# Mutations in a minibinder against a Rubellimicrobium DUF6455 protein

The target is a DUF6455 domain-containing protein from Rubellimicrobium.

Target sequence: MTLSERLDAWRERRELRREFARVTSDEIDDYGLSYGEFRALALMPTEQLARMDEMARINGLDPARLDRDRALRIAAALTCTRCREQGRCREALDGGALAPETGFCPNVETYRMLAAE

Starting binder sequence: SLEEALTRLYMAMAKRIIRKFEENGKLTDARREFAEKILRQAAEHPELLTDKNRAYVEKLREVLAA

Folding the sequences together gives this model.
């Protein structure tokens, strides 16, 4: 790994930490997160977070609405870190998937329900 | 596991649905339909529920029956 690649990796990790910088010890306790769950959230790649937001948009949900309920944002993100279909998700979004083609995603029923409110 | 994460997500949604019922006195069709999905998930994976979350499941049943 070159120095340039190492610097890019450091910047990416810093950006992810900034996005979750508002996760407090009180929130970890309130949500009952294990250390492994917290670590998975803290280490989520920016690209995975972007795919989560795009999946929400495809299914009719403005991603900003997840930010109104931080417990939902955290739970949906954790579900995404545990998803067995991450490669399928990346390929579908790169290919311009529409809502009917997203049924593999464990979050889409939540997105659709919130969008219908 | 994915199942644990999904159960956590569905319990967060249950709390939201209960709160909206308490605020509005009724449920939208979308919330009612999703509440049924929550109950099915809880029934399929009862070992993943804490005692607190079992209480939320029972409250959700009461809300649906109203």
């Amino acid at each position: 790994m070159t120095l340039s690649e190492r610097l890019d990796a450091w910047r990416e990790r810093r950006e992810l930490r900034r996005e979750f910088a508002r996760v407090t010890s009180d929130e970890i306790d309130d949500y009952g997160l294990s250390y492994g769950e917290f670590r998975a959230l803290a280490l989520m790649p920016t690209e995975q977070l972007a795919r989560m937001d795009e999946m929400a948009r495809i299914n009719g949900l403005d991603p900003a609405r997840l930010d109104r309920d931080r417990a939902l944002r955290i739970a949906a993100a954790l579900t995404c870190t545990r998803c067995r279909e991450q490669g399928r998700c990346r390929e579908a979004l790169d290919g311009g998937a529409l809502a009917p083609e997203t049924g593999f995603c464990p979050n889409v029923e939540t997105y659709r329900m919130l969008a219908a409110e | 596991s994915l199942e644990e994460a999904l159960t956590r997500l569905y319990m967060a949604m249950a709390k939201r649905i209960i709160r909206k019922f308490e605020e509005n006195g009724k449920l939208t069709d979308a919330r009612r339909e999703f509440a049924e999905k929550i109950l099915r998930q809880a029934a399929e994976h009862p070992e993943l529920l804490t005692d607190k979350n079992r209480a939320y499941v029972e409250k959700l049943r009461e809300v649906l029956a109203a």

All structures and effects described here are computed predictions, and none has been tested by experiment.

## E3->R, R8->Q, A30->V and F34->D

The starting binder, which serves as the first template, is changed by E3->R, R8->Q, A30->V and F34->D, and the predicted result is a large impairment of binding. In the template, R8 on helix 1 hydrogen-bonds to the backbone of target Y31 and G32 and forms a salt bridge with target E37. F34 on helix 2 rests against target E109, T110 and M113, while binder E3 and A30 make little or no contact.

The variant cannot be placed reliably on the target. Losing the arginine's charge and trading a ring for a carboxylate are plausible causes, but the mutations are not separated.

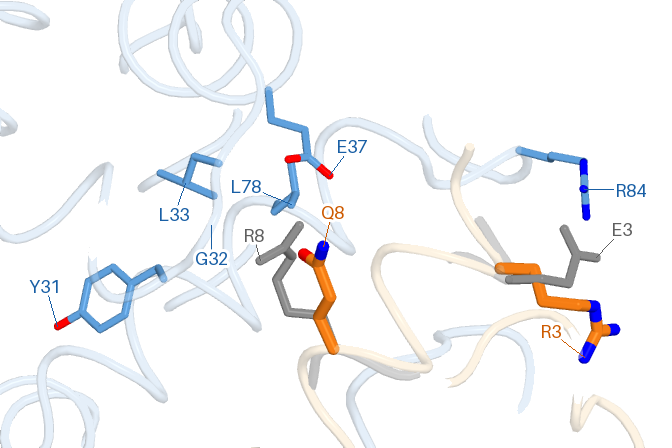
R8->Q and E3->R, laid onto the template's pose near target Y31, G32, E37 and R84, with old side chains gray, new ones orange and target residues blue. Only one of the repeated predictions is pictured each time, with dashes for its possible hydrogen bonds; a bond that most other predictions lack is treated as absent in the text.

## K37->N

For K37->N, the predicted binding verdict is unfavorable. K37 on helix 2 lies against target E109 and forms a salt bridge with it. The shorter, neutral asparagine only grazes that glutamate, which suggests that the position needs reach and a positive charge. The template keeps K37.

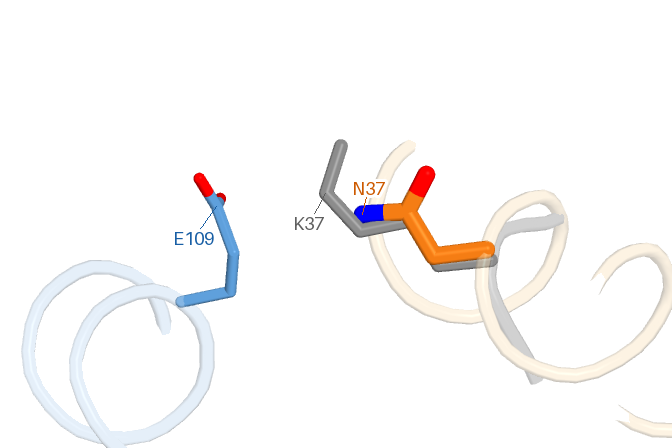
K37->N beside target E109.

## A5->L, R8->L, M13->V and R16->K

Adding A5->L, R8->L, M13->V and R16->K to helix 1 should make binding much weaker. In the template, A5 sits against target L78, T79 and R82, M13 covers target L72, T110, M113 and L114, and R16 pairs with target D69 and E117.

No dependable bound arrangement emerges for the variant. Leucine cannot reproduce the polar bonds of binder R8 and may be too bulky at position 5, although no single mutation can be blamed.

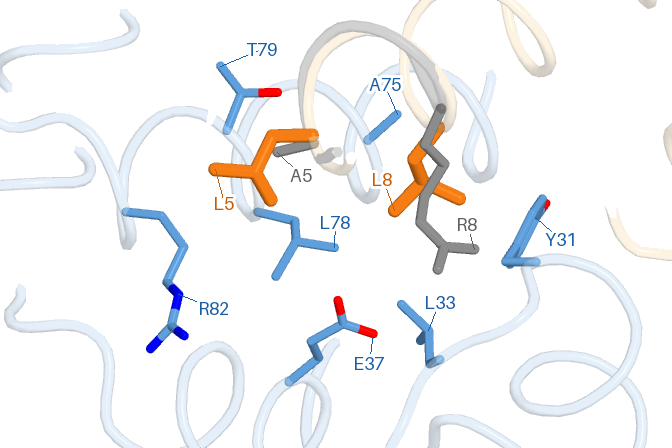
R8->L and A5->L near target Y31, E37, L78, T79 and R82.

## A5->S

Predicted binding after A5->S is stronger. The serine keeps the alanine's contacts with target L78 and T79, including the backbone hydrogen bond to T79, but no longer lies against target R82. Nearby, binder R8 gains contact with target A75. Serine adds no new hydrogen bond, so the benefit may come from a small change in how helix 1 sits. This variant becomes the template.

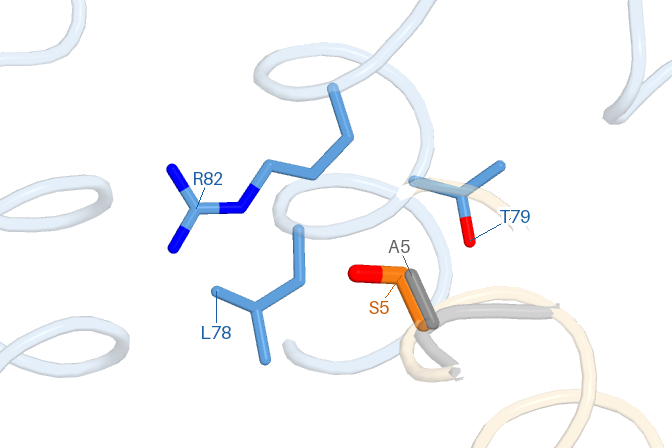
A5->S beside target L78, T79 and R82.

## A55->E

The binder is changed by A55->E, with essentially no net effect on predicted binding. Position 55 is on helix 3, where neither alanine nor glutamate makes lasting contact with the target. The mutation is not carried forward.

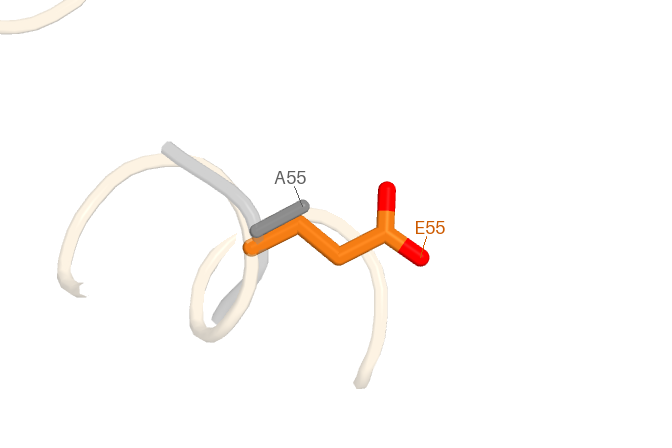
A55->E, with no target residue close enough to be drawn.

## R31->Q

For R31->Q, the computed binding verdict is favorable. R31 on helix 2 lies against target M113 and E117 and forms a salt bridge with the latter. Glutamine touches the same residues and substitutes a hydrogen bond, while binder R8 gains contact with target L78. Because binder R16 already pairs with target E117, a neutral donor may be sufficient here. Q31 joins S5 in the template.

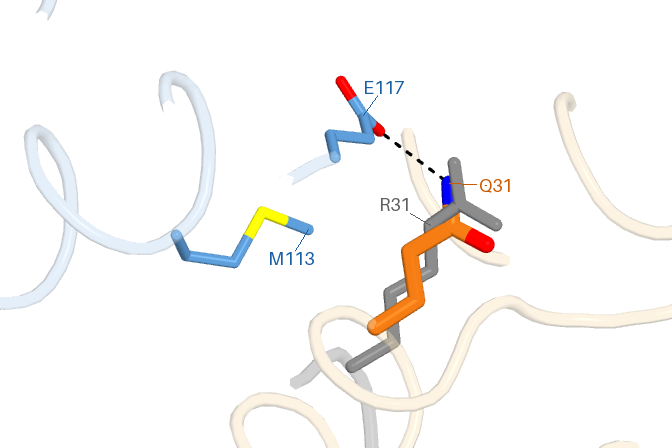
R31->Q beside target M113 and E117.

## L9->T

Introducing L9->T should make binding weaker. L9 on helix 1 makes nonpolar contact with target A75, A76 and T110. Threonine hydrogen-bonds to target T79 and the A75 backbone but loses A76, and binder R8 loses target L78. The new polar bonds apparently do not repay the loss of leucine's hydrophobic surface. L9 is retained.

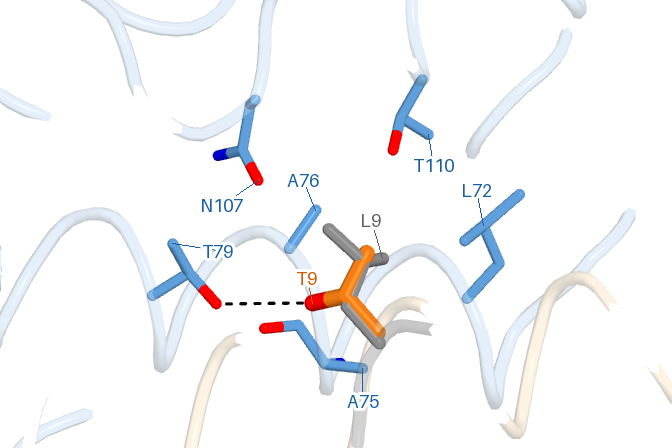
L9->T among target A75, A76, T79 and T110.

## R16->K, K20->R, A30->S and K37->R

Modelled binding after R16->K, K20->R, A30->S and K37->R is weaker. K16 keeps the salt bridge to target D69 but loses the one to E117, and S30 only brushes target A116, against which the alanine rests. R37 preserves the pairing with target E109, and position 20 stays peripheral. Binder Q31 also loses its packing against target E117. A looser fit around target A116 and E117 may explain the decline, though no mutation is isolated. The template is unchanged.

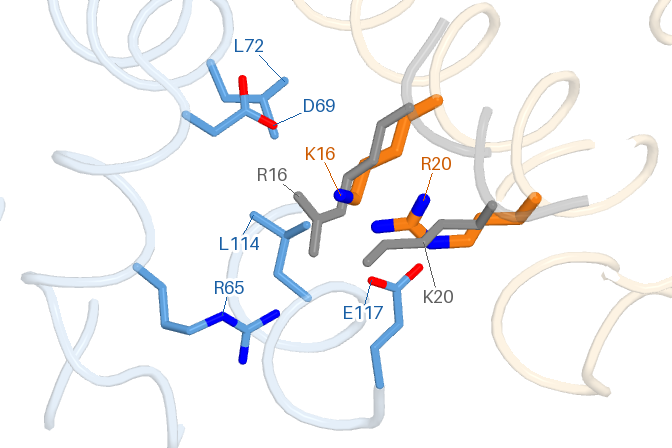
R16->K and K20->R near target D69, L72, L114 and E117.

## R8->H, L9->T, R19->K and F34->H

The binder is changed by R8->H, L9->T, R19->K and F34->H, and a severe impairment of binding is predicted. H8 still bonds to the backbone of target Y31 but loses the G32 hydrogen bond and the E37 salt bridge. H34 leaves target E109 and T110, contacting M113 and E117. T9 again loses target A76, and K19 lacks the arginine's salt bridge to target D69. L9->T is unfavorable alone, and the other losses probably compound it, so the template stands.

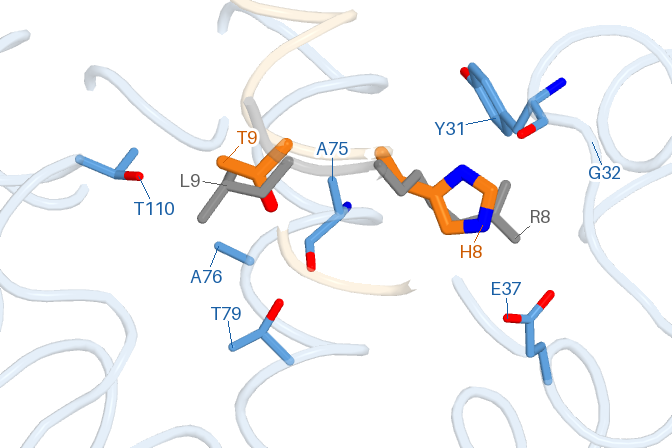
R8->H and L9->T near target Y31, G32, E37, A75 and T110.

## A30->D

For A30->D, the modelled binding verdict is unfavorable. A30 on helix 2 rests against target A116, whereas aspartate meets target M113. Binder M13 and I17 lose contact with that methionine, and Q31 loses its hydrogen bond to target E117. A carboxylate probably suits neither the nonpolar surface nor the nearby glutamate. The template keeps A30.

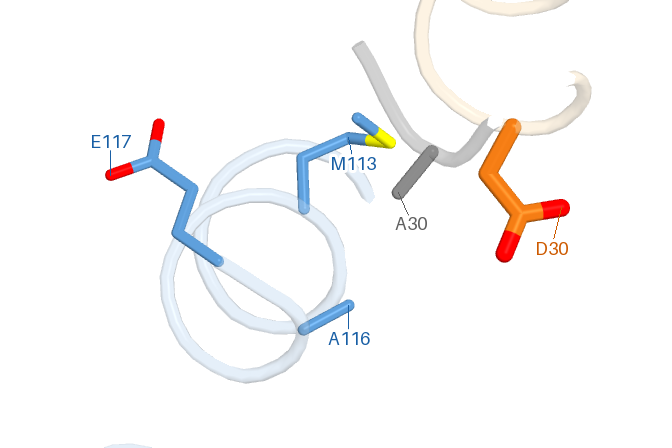
A30->D beside target M113, A116 and E117.

## F34->L

Adding F34->L to the binder should make binding far weaker. The phenylalanine spans target E109, T110 and M113, but leucine reaches only M113. Binder Q31 also disengages from target E117, and L9 from target A76. Hydrophobic character alone therefore seems insufficient, and the broad phenyl ring may help to seat the neighboring residues. F34 is retained.

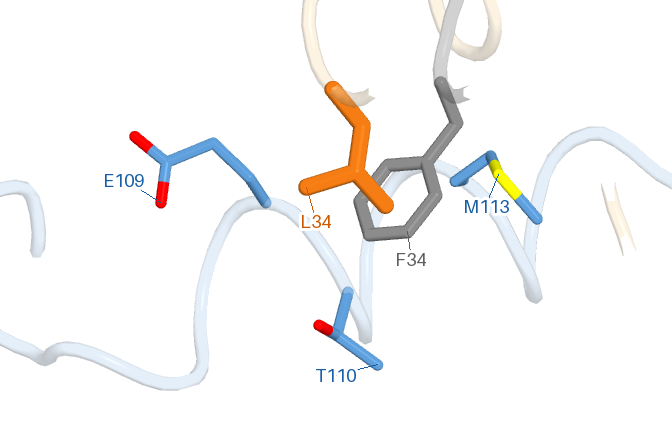
F34->L beside target E109, T110 and M113.

## S5->A, F34->Y, A55->E and R61->K

Binding after S5->A, F34->Y, A55->E and R61->K is predicted to be weaker. Y34 keeps the ring's contacts and adds a hydrogen bond to target T110. A5 regains target R82 but lacks the backbone hydrogen bond to T79, and the helix 3 positions 55 and 61 stay off the interface. Reversing the favorable A5->S may account for the decline, so the effect of tyrosine itself is unresolved. None of these mutations is kept.

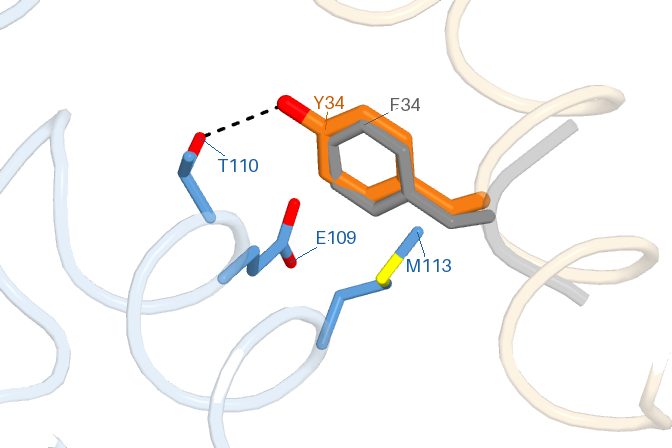
F34->Y beside target E109, T110 and M113.

## A12->I, M13->I, E33->K and Q41->F

The binder is changed by A12->I, M13->I, E33->K and Q41->F, and an enhancement of binding is predicted. On helix 1, A12 scarcely reaches target L72, whereas I12 lies against both A71 and L72. I13 retains target L72 and T110 but gives up M113 and L114. Positions 33 and 41 on helix 2 make no persistent contact before or after.

Elsewhere, binder L6 gains target T79 and A30 gains target M113, while S5 loses its backbone hydrogen bond, R8 loses target L78 and L9 loses target A76. The added hydrophobic contact at position 12 is a plausible source of the gain, but it is not tested alone. All four mutations enter the template.

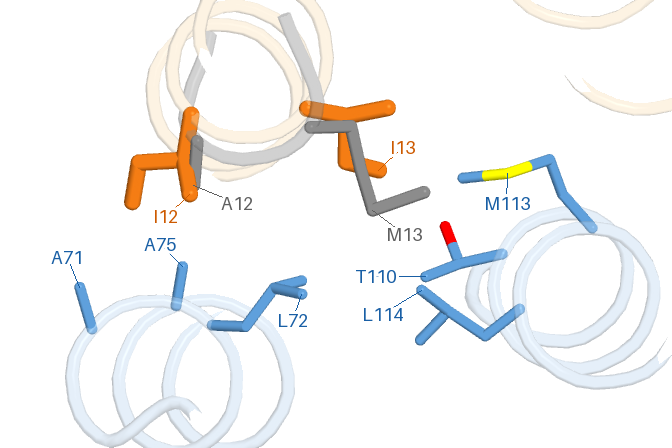
M13->I and A12->I near target A71, L72, T110, M113 and L114.

## L9->W

For L9->W, the predicted binding verdict is strongly unfavorable. In this template L9 contacts only target A75. Tryptophan also reaches target L72, A76, T79, N107 and T110, and hydrogen-bonds to N107. However, binder L2, L6 and R8 lose contact with target R82, T79 and A75, respectively. The bulky indole may wedge helix 1 out of position, gaining local contacts at its neighbors' expense. L9 stays.

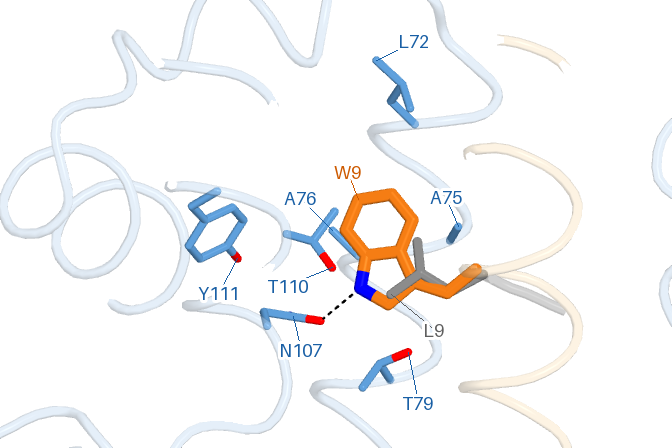
L9->W among target L72, A75, A76, T79, N107 and T110.

## L9->A, T28->V, A30->I and Q31->M

Introducing L9->A, T28->V, A30->I and Q31->M should make binding much weaker. A9 still touches target A75 but offers less nonpolar surface, and M31 lacks the glutamine's hydrogen bond to target E117. I30 trades target A116 for R112, while V28, in a loop, makes no stable contact.

Binder S5 gains hydrogen bonds to target E37 and R82, but S5 and L6 leave target T79, and L2 leaves target P106. Helix 1 appears to shift, although the cause cannot be assigned to one mutation. The template is unchanged.

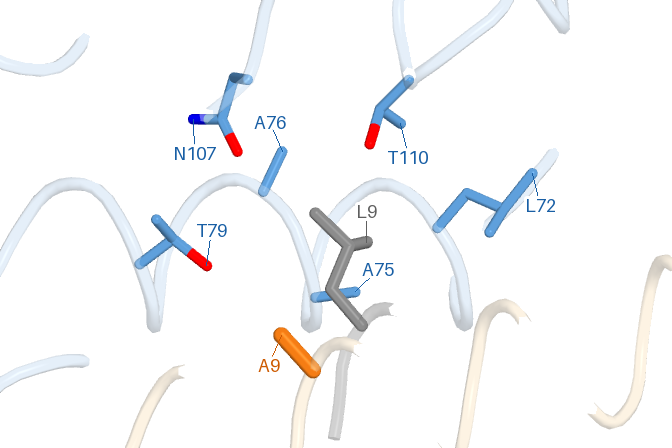
L9->A among target L72, A75, A76 and T110.

## S1->D

Computed binding after S1->D is about the same. At the binder's N-terminus, both serine and aspartate only skim target R82, and the new negative charge forms no salt bridge with it. The template keeps S1.

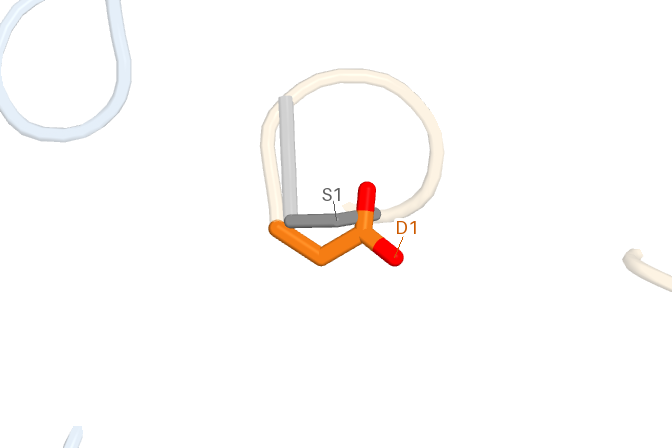
S1->D, with no target residue near enough to be shown.

## Y10->S

The binder is changed by Y10->S, and the expected consequence is impaired binding. Y10 on helix 1 makes only marginal contact with target T110, so losing that contact hardly explains the result. Binder I13, I17 and Q31 gain target M113, while L2 loses target P106 and A30 loses target A116. The tyrosine may act indirectly by supporting the arrangement of the binder's helices. It is retained.

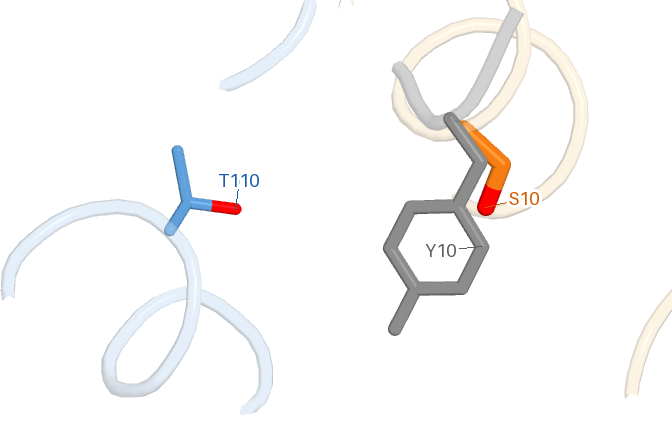
Y10->S near target T110.

## R16->M

For R16->M, the computed binding verdict is unfavorable. R16 forms salt bridges with target D69 and E117 while lying along L72 and L114. The uncharged methionine makes only glancing contacts, and binder I13 loses target L72. Arginine seems to suit this site because its chain covers the leucines while its charged tip links the flanking acids. The template keeps R16.

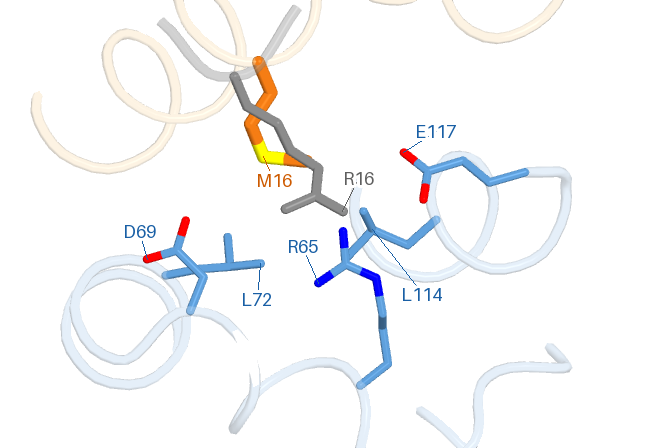
R16->M among target R65, D69, L72, L114 and E117.

## K20->R

Adding K20->R to the binder should make binding little different. Both side chains sit on helix 1 at the edge of the interface, just brushing target E117 without forming a salt bridge. The mutation is not adopted.

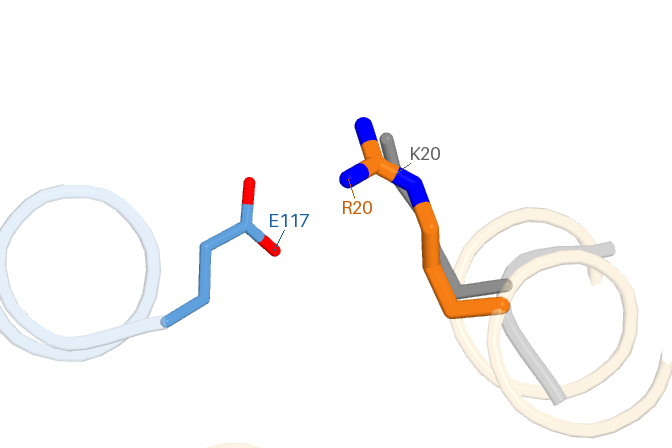
K20->R near target E117.

## The final design and what the target favors

The best design carries A5->S, A12->I, M13->I, R31->Q, E33->K and Q41->F. It is predicted to bind far better than the starting binder, and its interface is modelled with confidence.

Final binder sequence: SLEESLTRLYMIIAKRIIRKFEENGKLTDAQRKFAEKILRFAAEHPELLTDKNRAYVEKLREVLAA

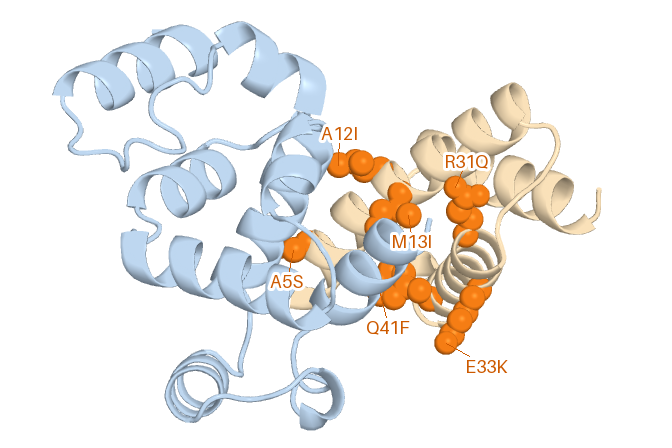
The final complex, with the target pale blue, the binder pale orange and the side chains that differ from the start as orange spheres.

The predictions favor a nonpolar center bordered by charged pairs, all supplied by helices 1 and 2. In the center, binder L9, I12 and I13 cover target A71, L72, A75 and T110. Position 9 does best with a medium-sized hydrophobic side chain, since both threonine and tryptophan fare worse. Position 34 favors phenylalanine across target E109, T110 and M113. Near the N-terminus, serine is preferred to alanine at position 5, which joins L6 against target T79, while binder L2 meets target R82, R84 and P106.

Around this center, the predictions favor long, positive side chains facing the target's acids: R8 for target E37 and the Y31 and G32 backbone, R16 for target D69 and E117, and K37 for target E109. Binder E3 makes the reverse pairing with target R84. Position 31 is an exception, where neutral glutamine is preferred to arginine beside target E117.

The changes to avoid are neutralizing positions 16 or 37, placing an acid at position 30, and replacing the ring of F34 or Y10 with a smaller side chain. Every variant that replaces R8 also fares far worse, though always alongside other mutations. The substitutions tried alone at positions 1, 20 and 55 make little difference. Extra contacts at one residue do not ensure better predicted binding, particularly when its neighbors lose theirs.